Biochemist: The target is bacteriohemerythrin from Candidatus Caldatribacterium.

Target sequence: MLEWSDRFATGIAEIDDQHKELFRQVNRLLEACSQGTGKTLLPEIFDFLGKYAVEHFATEERYMERYGYSGLAEHRKVHQEFVQTFLQFRQQAEAQGPGVHLVVQVNKVLVDWLKNHILKMDQEMGKFLQQALKG

Starting binder: NEKKLRELYKLLRIVATVYREAKEDGDEDYKEILEEAFSLVDEEYIDLLKKLGKKVIKKFNKYSDPTLDSLDDAIFEALEEEAQ

Modelled complex:
Amino acid sequence: MLEWSDRFATGIAEIDDQHKELFRQVNRLLEACSQGTGKTLLPEIFDFLGKYAVEHFATEERYMERYGYSGLAEHRKVHQEFVQTFLQFRQQAEAQGPGVHLVVQVNKVLVDWLKNHILKMDQEMGKFLQQALKG
Amino acid sequence: NEKKLRELYKLLRIVATVYREAKEDGDEDYKEILEEAFSLVDEEYIDLLKKLGKKVIKKFNKYSDPTLDSLDDAIFEALEEEAQ
């Protein structure tokens, strides 16, 4: 399971709360896989990602824009690529129905992306924002 | 310890359930699906999970009409053998 720890914290409460919600949804899908209900939950996960992840990315980008973080353009690119990936998965599910292979792929992409993005890009953003908010 | 055993049990259940659903769907790429499922877990357990997962699947394939109860029995037996 994907367990939250302080190493994921950016130090920006709004962003960290949103990251915790993303972790919760990934764990819901992993638990559903354990119970044999992953295919049933997958449409709900797509609905969550289509709304909540986009709102979360907008939150991060507003902080970066307001305080002039130099990594904004790179963050936008990575965020757009993630959205494209999940639009393709949603399209596949609509065309062919959700199969177990798609459930596993969605889980893997979510886990890998969240870990890599949060631990690398969002940590650097968080260090900058913490300093900017003090000043 | 007991926390690690509970986590390993949950991971084995995910692997075995994914295998069952792939087989029911007629998905010929279930080996690739299983490899991706193993990568969802912590690296600390990955070698042990692969070993036990193979045991669980072999036991599961002996059932003509496998249920969640028979899956849990196969997992419990594999874990008992490893704990010895």

Structural biologist: All the structures and effects we discuss are computational predictions, with no binding measurements behind them.

Biochemist: What does L11K do to the binder?

Structural biologist: It outperforms the start in silico and becomes the running best. The starting design cannot be placed reliably on the target, and Lys11, in helix 1, makes no lasting contact, so the interface does not explain the gain.

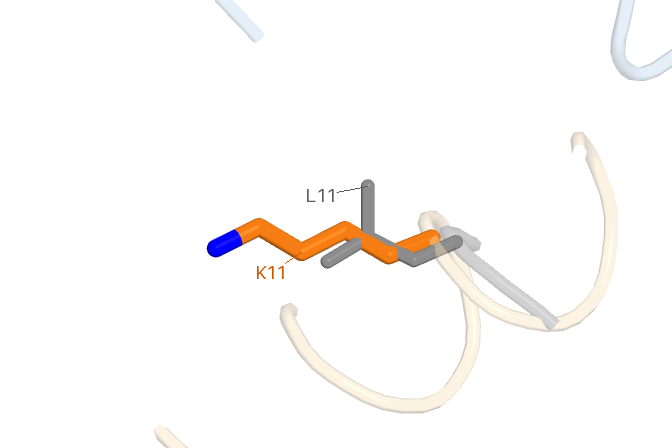
L11K, with no target residue near enough to draw; close-ups show old side chains in gray, new ones in orange and target residues in blue. Dashes in these pictures mark polar contacts in a single prediction; the text goes by what most predictions agree on, which may be fewer bonds.

Biochemist: How about E21D with D27S?

Structural biologist: This mutant is superior by the score, and both mutations stay. In helix 1, Glu21 lies against the target's Gly36 and Val100, while the shorter Asp21 reaches only Val100. Loop residue 27 gives up a faint contact with target His101. Elsewhere, binder Arg13 settles against Ser34, Asp25 hydrogen-bonds to the Val100 backbone, and Glu36 to His101. The benefit may lie in those indirect gains.

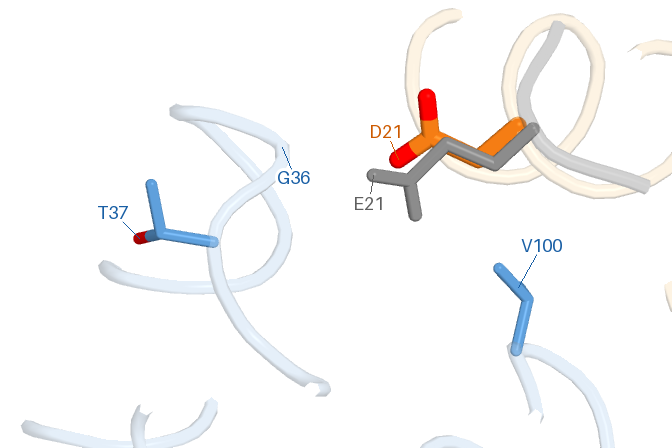
E21D beside target Gly36, Thr37 and Val100.

Biochemist: And T17S, in helix 1?

Structural biologist: It underperforms in silico and is dropped. Serine keeps threonine's contact and backbone hydrogen bond with target Ser34 but no longer touches Cys33, and binder Glu36 loses its bond to His101. The hydroxyl alone seems insufficient; threonine's methyl may help seat the helix.

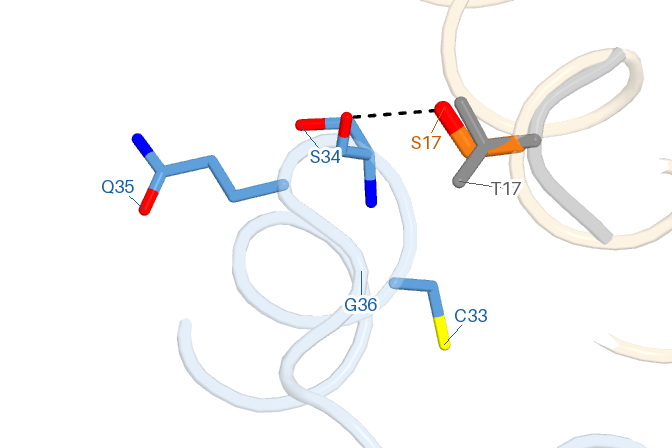
T17S with target Cys33, Ser34, Gln35 and Gly36.

Biochemist: What happens with R13D, R20K and L40V together?

Structural biologist: They are predicted to be severely damaging, leaving no reliable placement. In the running best, Arg13 in helix 1 hydrogen-bonds to target Ser34, while Arg20 has no steady partner. Leu40 in helix 2 nestles among target Leu30, Asn107, Lys108 and Val111. Shortening residue 13 or 40 could remove an anchor, but their effects cannot be separated.

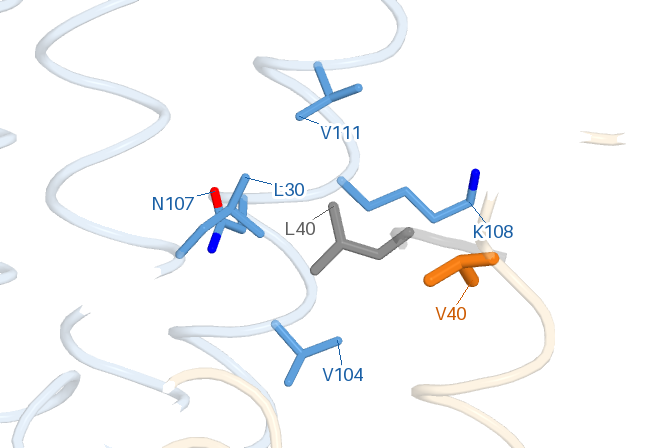
L40V laid onto the earlier pose, near target Leu30, Asn107, Lys108 and Val111.

Biochemist: Take A16I with V18L, both in helix 1.

Structural biologist: The pair is predicted to be advantageous and joins the running best. Neither residue at 16 touches the target steadily. Val18 rests on target Val104, and Leu18 adds Cys33, suiting a nonpolar patch. Binder Ala22 gains Val100, and Glu43 forms a salt bridge with Lys115. Meanwhile, binder Thr17 leaves Cys33, and Asp21 and Asp25 let go of Val100. Neither mutation can claim the gain alone.

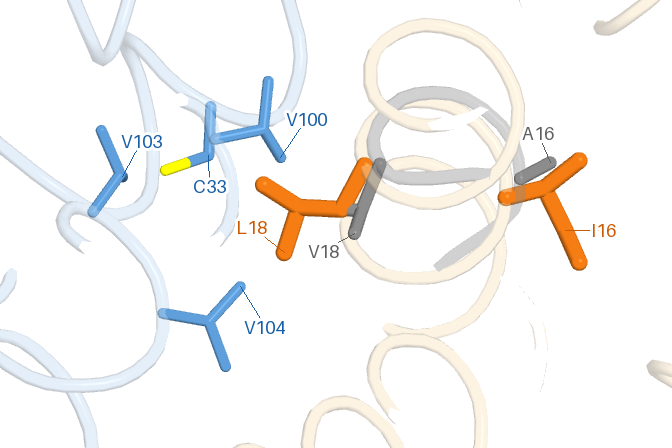
V18L and A16I, with target Cys33, Val100, Val103 and Val104.

Biochemist: What of D29N, S39K and P66K?

Structural biologist: The mutant is superior by the score, so all three carry forward. Binder positions 29 and 66 are in loops and 39 is in helix 2, all without steady target contacts before or after. Binder Leu68 now meets Gln35, but Glu43 loses its Lys115 bridge and approaches the like-charged Asp112. These mixed changes offer no clear explanation.

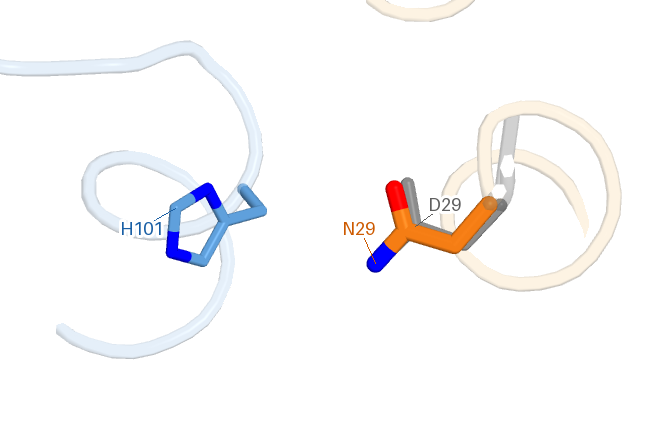
D29N near target His101.

Biochemist: How does I14V with D25Y fare?

Structural biologist: It underperforms badly in silico and is discarded, with no dependable binding mode. Both sites are in helix 1. In the running best, Ile14 lies against target Leu30 and Ser34, and Asp25 forms a salt bridge with the target's Lys39. Valine offers less nonpolar surface, and tyrosine has no charge to pair with lysine; either could matter.

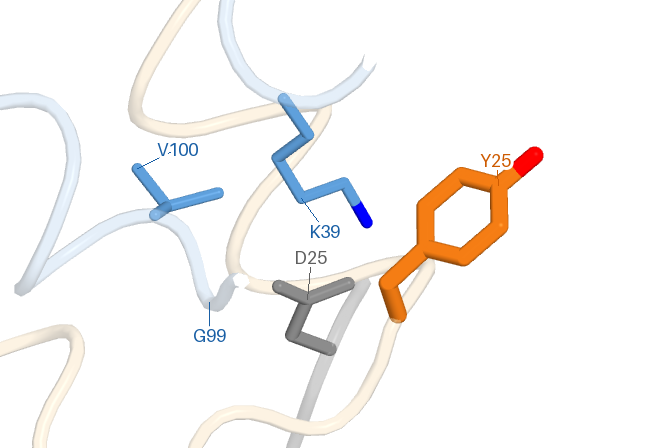
D25Y laid onto the earlier pose, with target Lys39, Gly99 and Val100.

Biochemist: And I14V combined with R13K and L68H?

Structural biologist: That is inferior by the score, so the running best stands. Lys13 still touches target Ser34 but lacks arginine's hydrogen bond to its backbone. Val14 keeps Leu30 and Ser34 and adds Met1. In helix 4, His68 only grazes Ser34 and Gln35, whereas leucine sits firmly on Gln35. Binder Glu43 regains Lys115, while Leu18 loses a contact with Val100. Since valine at 14 can evidently dock, I suspect D25Y contributes to the previous collapse.

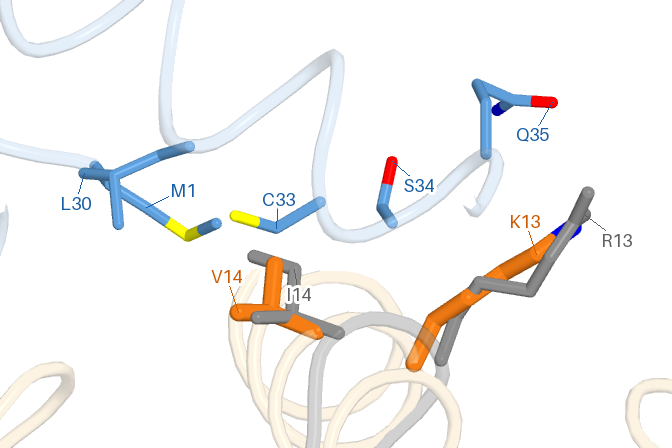
I14V and R13K beside target Met1, Leu30, Ser34 and Gln35.

Biochemist: What comes of E36R, L40I and L68W?

Structural biologist: They are predicted to be strongly damaging and are not kept, although the binder still docks. In helix 2, Glu36 only brushes target Val104 and Lys108 in the running best; Arg36 rests on Val104. Ile40 keeps Asn107 and Lys108 but trades Leu30 for Val104. Trp68 stays on Gln35. Binder Asp25 regains the Val100 backbone, while Leu18 loses Val100. Altered branching at 40, or added positive charge near target Lys108, might be responsible.

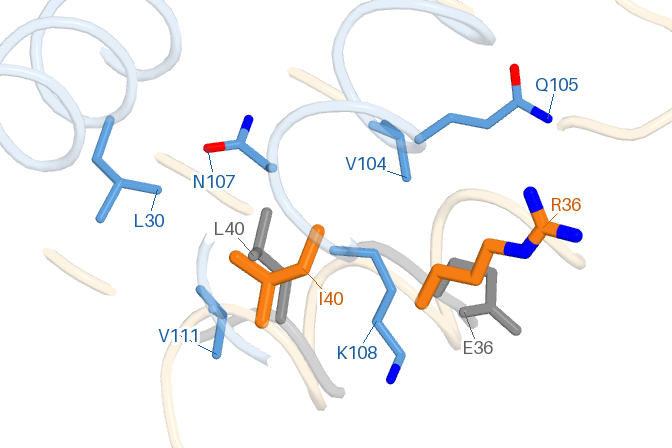
L40I and E36R with target Leu30, Val104, Asn107 and Lys108.

Biochemist: How about I14F with D21E?

Structural biologist: This mutant underperforms in silico and is set aside. Phe14 keeps target Leu30 and reaches Met1 and Cys33, but gives up Ser34. Glu21 rests on Gly36 and Val100, which Asp21 now only skims. Binder Glu43 moves away from Asp112, yet Leu40 loses Leu30. Perhaps the aromatic ring disturbs the fit around that target leucine.

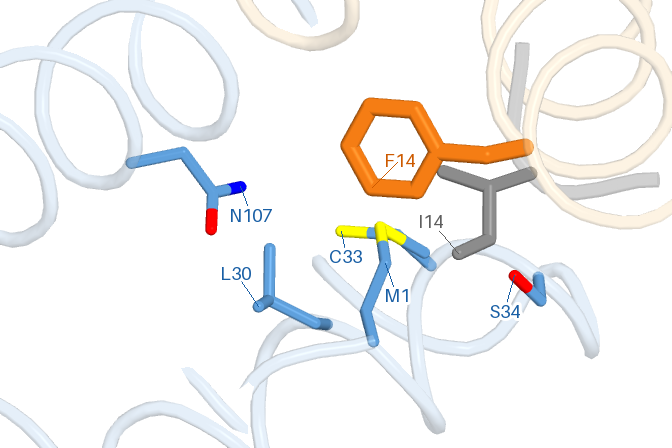
I14F near target Met1, Leu30, Cys33 and Ser34.

Biochemist: What about A22E and I33A?

Structural biologist: They are far inferior by the score, and the docking becomes uncertain. In the running best, Ala22 in helix 1 touches target Val100, and Ile33 in helix 2 leans on His101. Glutamate would put charge against a nonpolar side chain, while alanine would cover less of the histidine ring. Both are plausible costs, and neither mutation stays.

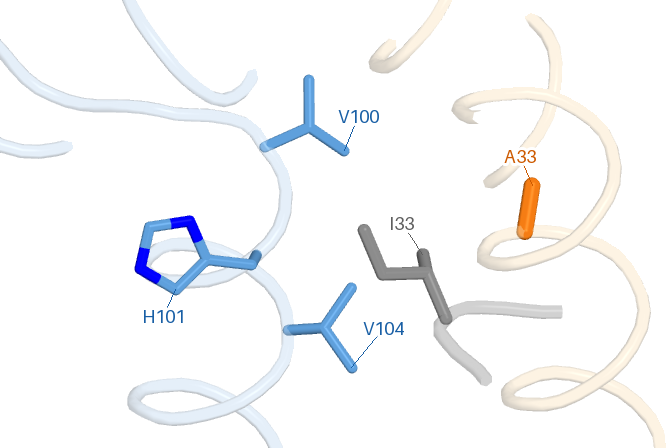
I33A laid onto the earlier pose, with target Val100, His101 and Val104.

Biochemist: And A22L with L40W?

Structural biologist: The prediction is that they are highly damaging, with no trustworthy arrangement of the complex. Ala22 already reaches target Val100, and Leu40 fits among Leu30, Asn107 and Lys108. Both replacements are hydrophobic but larger, so crowding at either site is a reasonable guess. The running best is unchanged.

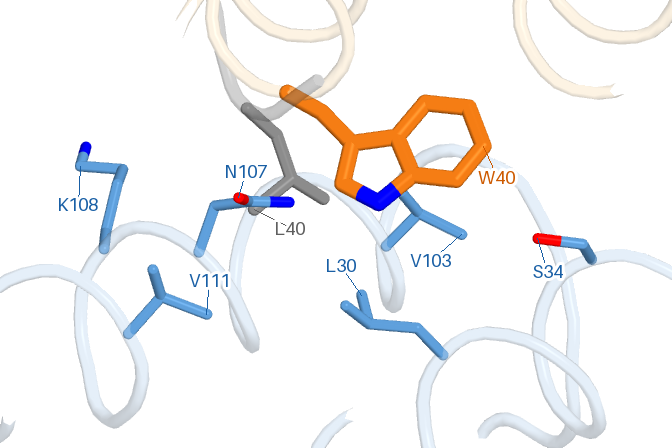
L40W with target Leu30, Asn107, Lys108 and Val111.

Biochemist: What is the result for D25N with L40V?

Structural biologist: It underperforms heavily in silico and is rejected, again without a reliable placement. Asparagine preserves aspartate's shape but lacks the charge for a salt bridge with target Lys39. Valine has less reach toward Leu30, Asn107 and Lys108. Both positions recur in large losses, though neither is changed alone.

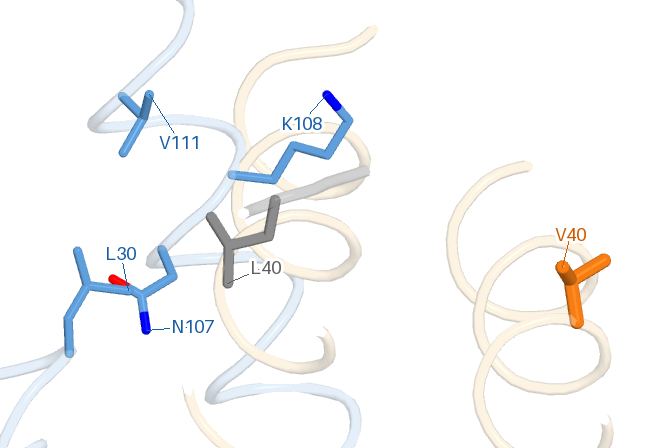
L40V laid onto the earlier pose, beside target Leu30, Asn107, Lys108 and Val111.

Biochemist: What does L68A do by itself?

Structural biologist: It is inferior by the score, so leucine remains. Alanine loses the contact with target Gln35, and binder Arg13 no longer lies against Ser34. Leucine's nonpolar bulk may support this edge of the interface. The histidine and tryptophan mutants also lose ground, though they carry other changes.

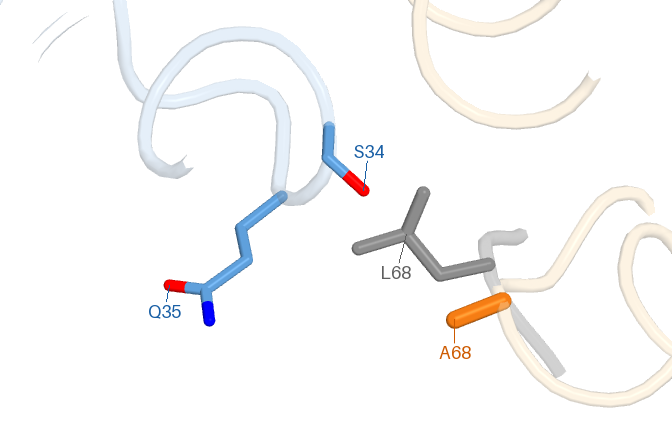
L68A near target Ser34 and Gln35.

Biochemist: How do I14E and N29I fare?

Structural biologist: They are predicted to be very damaging and are left out; the binder has no convincing position on the target. Glu14 would bring a charge to where isoleucine covers target Leu30 and Ser34. Loop residue Asn29 has no steady contact to lose, so I suspect position 14, although an effect on the loop is possible.

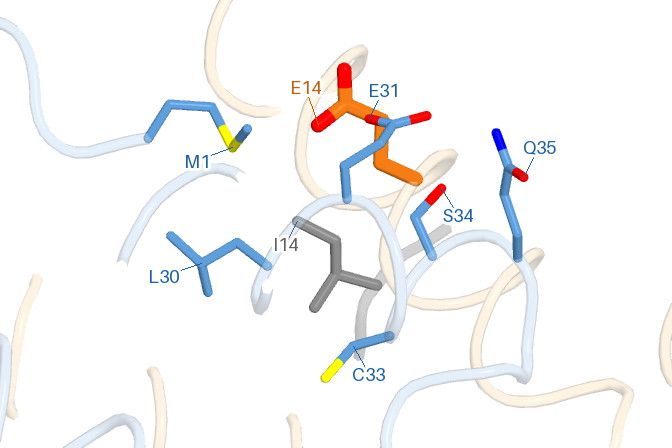
I14E laid onto the earlier pose, with target Leu30, Glu31, Cys33 and Ser34.

Biochemist: And L18V with S27D?

Structural biologist: This mutant outperforms the running best in silico and replaces it. Both mutations restore starting residues. Val18 touches target Cys33, Val100 and Val104, just as Leu18 does. Asp27 grazes His101, where serine has no steady contact, and binder Ala22 loses Val100. These small shifts do not explain the gain, but they suggest the earlier improvements need not depend on Leu18 or Ser27.

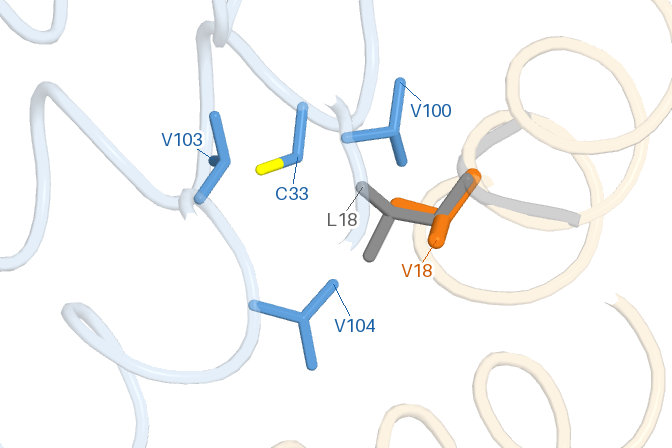
L18V with target Cys33, Val100, Val103 and Val104.

Biochemist: Which design is best overall?

Structural biologist: That last mutant, which is far superior to the start by the score and has a confidently predicted interface. It retains L11K, A16I, E21D, D29N, S39K and P66K.

Final binder: NEKKLRELYKKLRIVITVYRDAKEDGDENYKEILEEAFKLVDEEYIDLLKKLGKKVIKKFNKYSDKTLDSLDDAIFEALEEEAQ

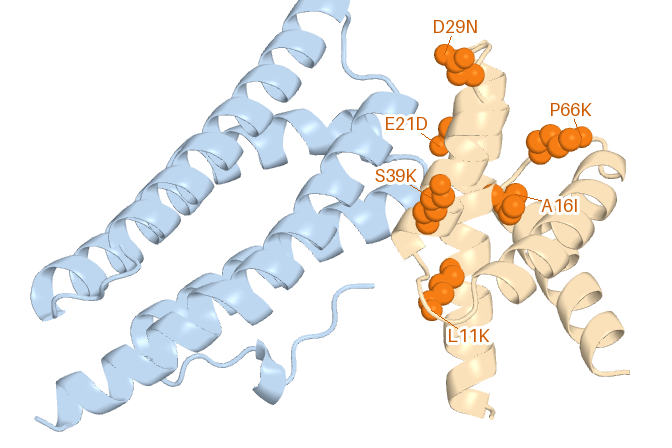
The final complex, with the target pale blue, the binder pale orange and side chains that differ from the start as orange spheres.

Biochemist: So what does this target want from a binder?

Structural biologist: The predictions favor medium-sized aliphatic side chains: binder Ile14 against target Ser34, Val18 on Cys33, Val100 and Val104, Ile33 on His101, Leu40 among Leu30, Asn107 and Lys108, and Leu68 on Gln35.

Polar side chains complete the modelled interface. Binder Arg13 and Thr17 hydrogen-bond to the target's Ser34 backbone, and Glu36 to His101. Binder Asp25 pairs with target Lys39, and Glu43 with Lys115, despite the nearby Asp112. All these binder residues are present from the start, so the gains seem to come indirectly, from changes around them.

The clearest things to avoid are trimming Thr17 or Leu68, each unfavorable on its own. On the weaker evidence of combined mutations, the predictions also discourage replacing Arg13, Ile14 or Leu40, enlarging Ala22, shrinking Ile33, and removing the negative charge at 25 or reversing it at 36.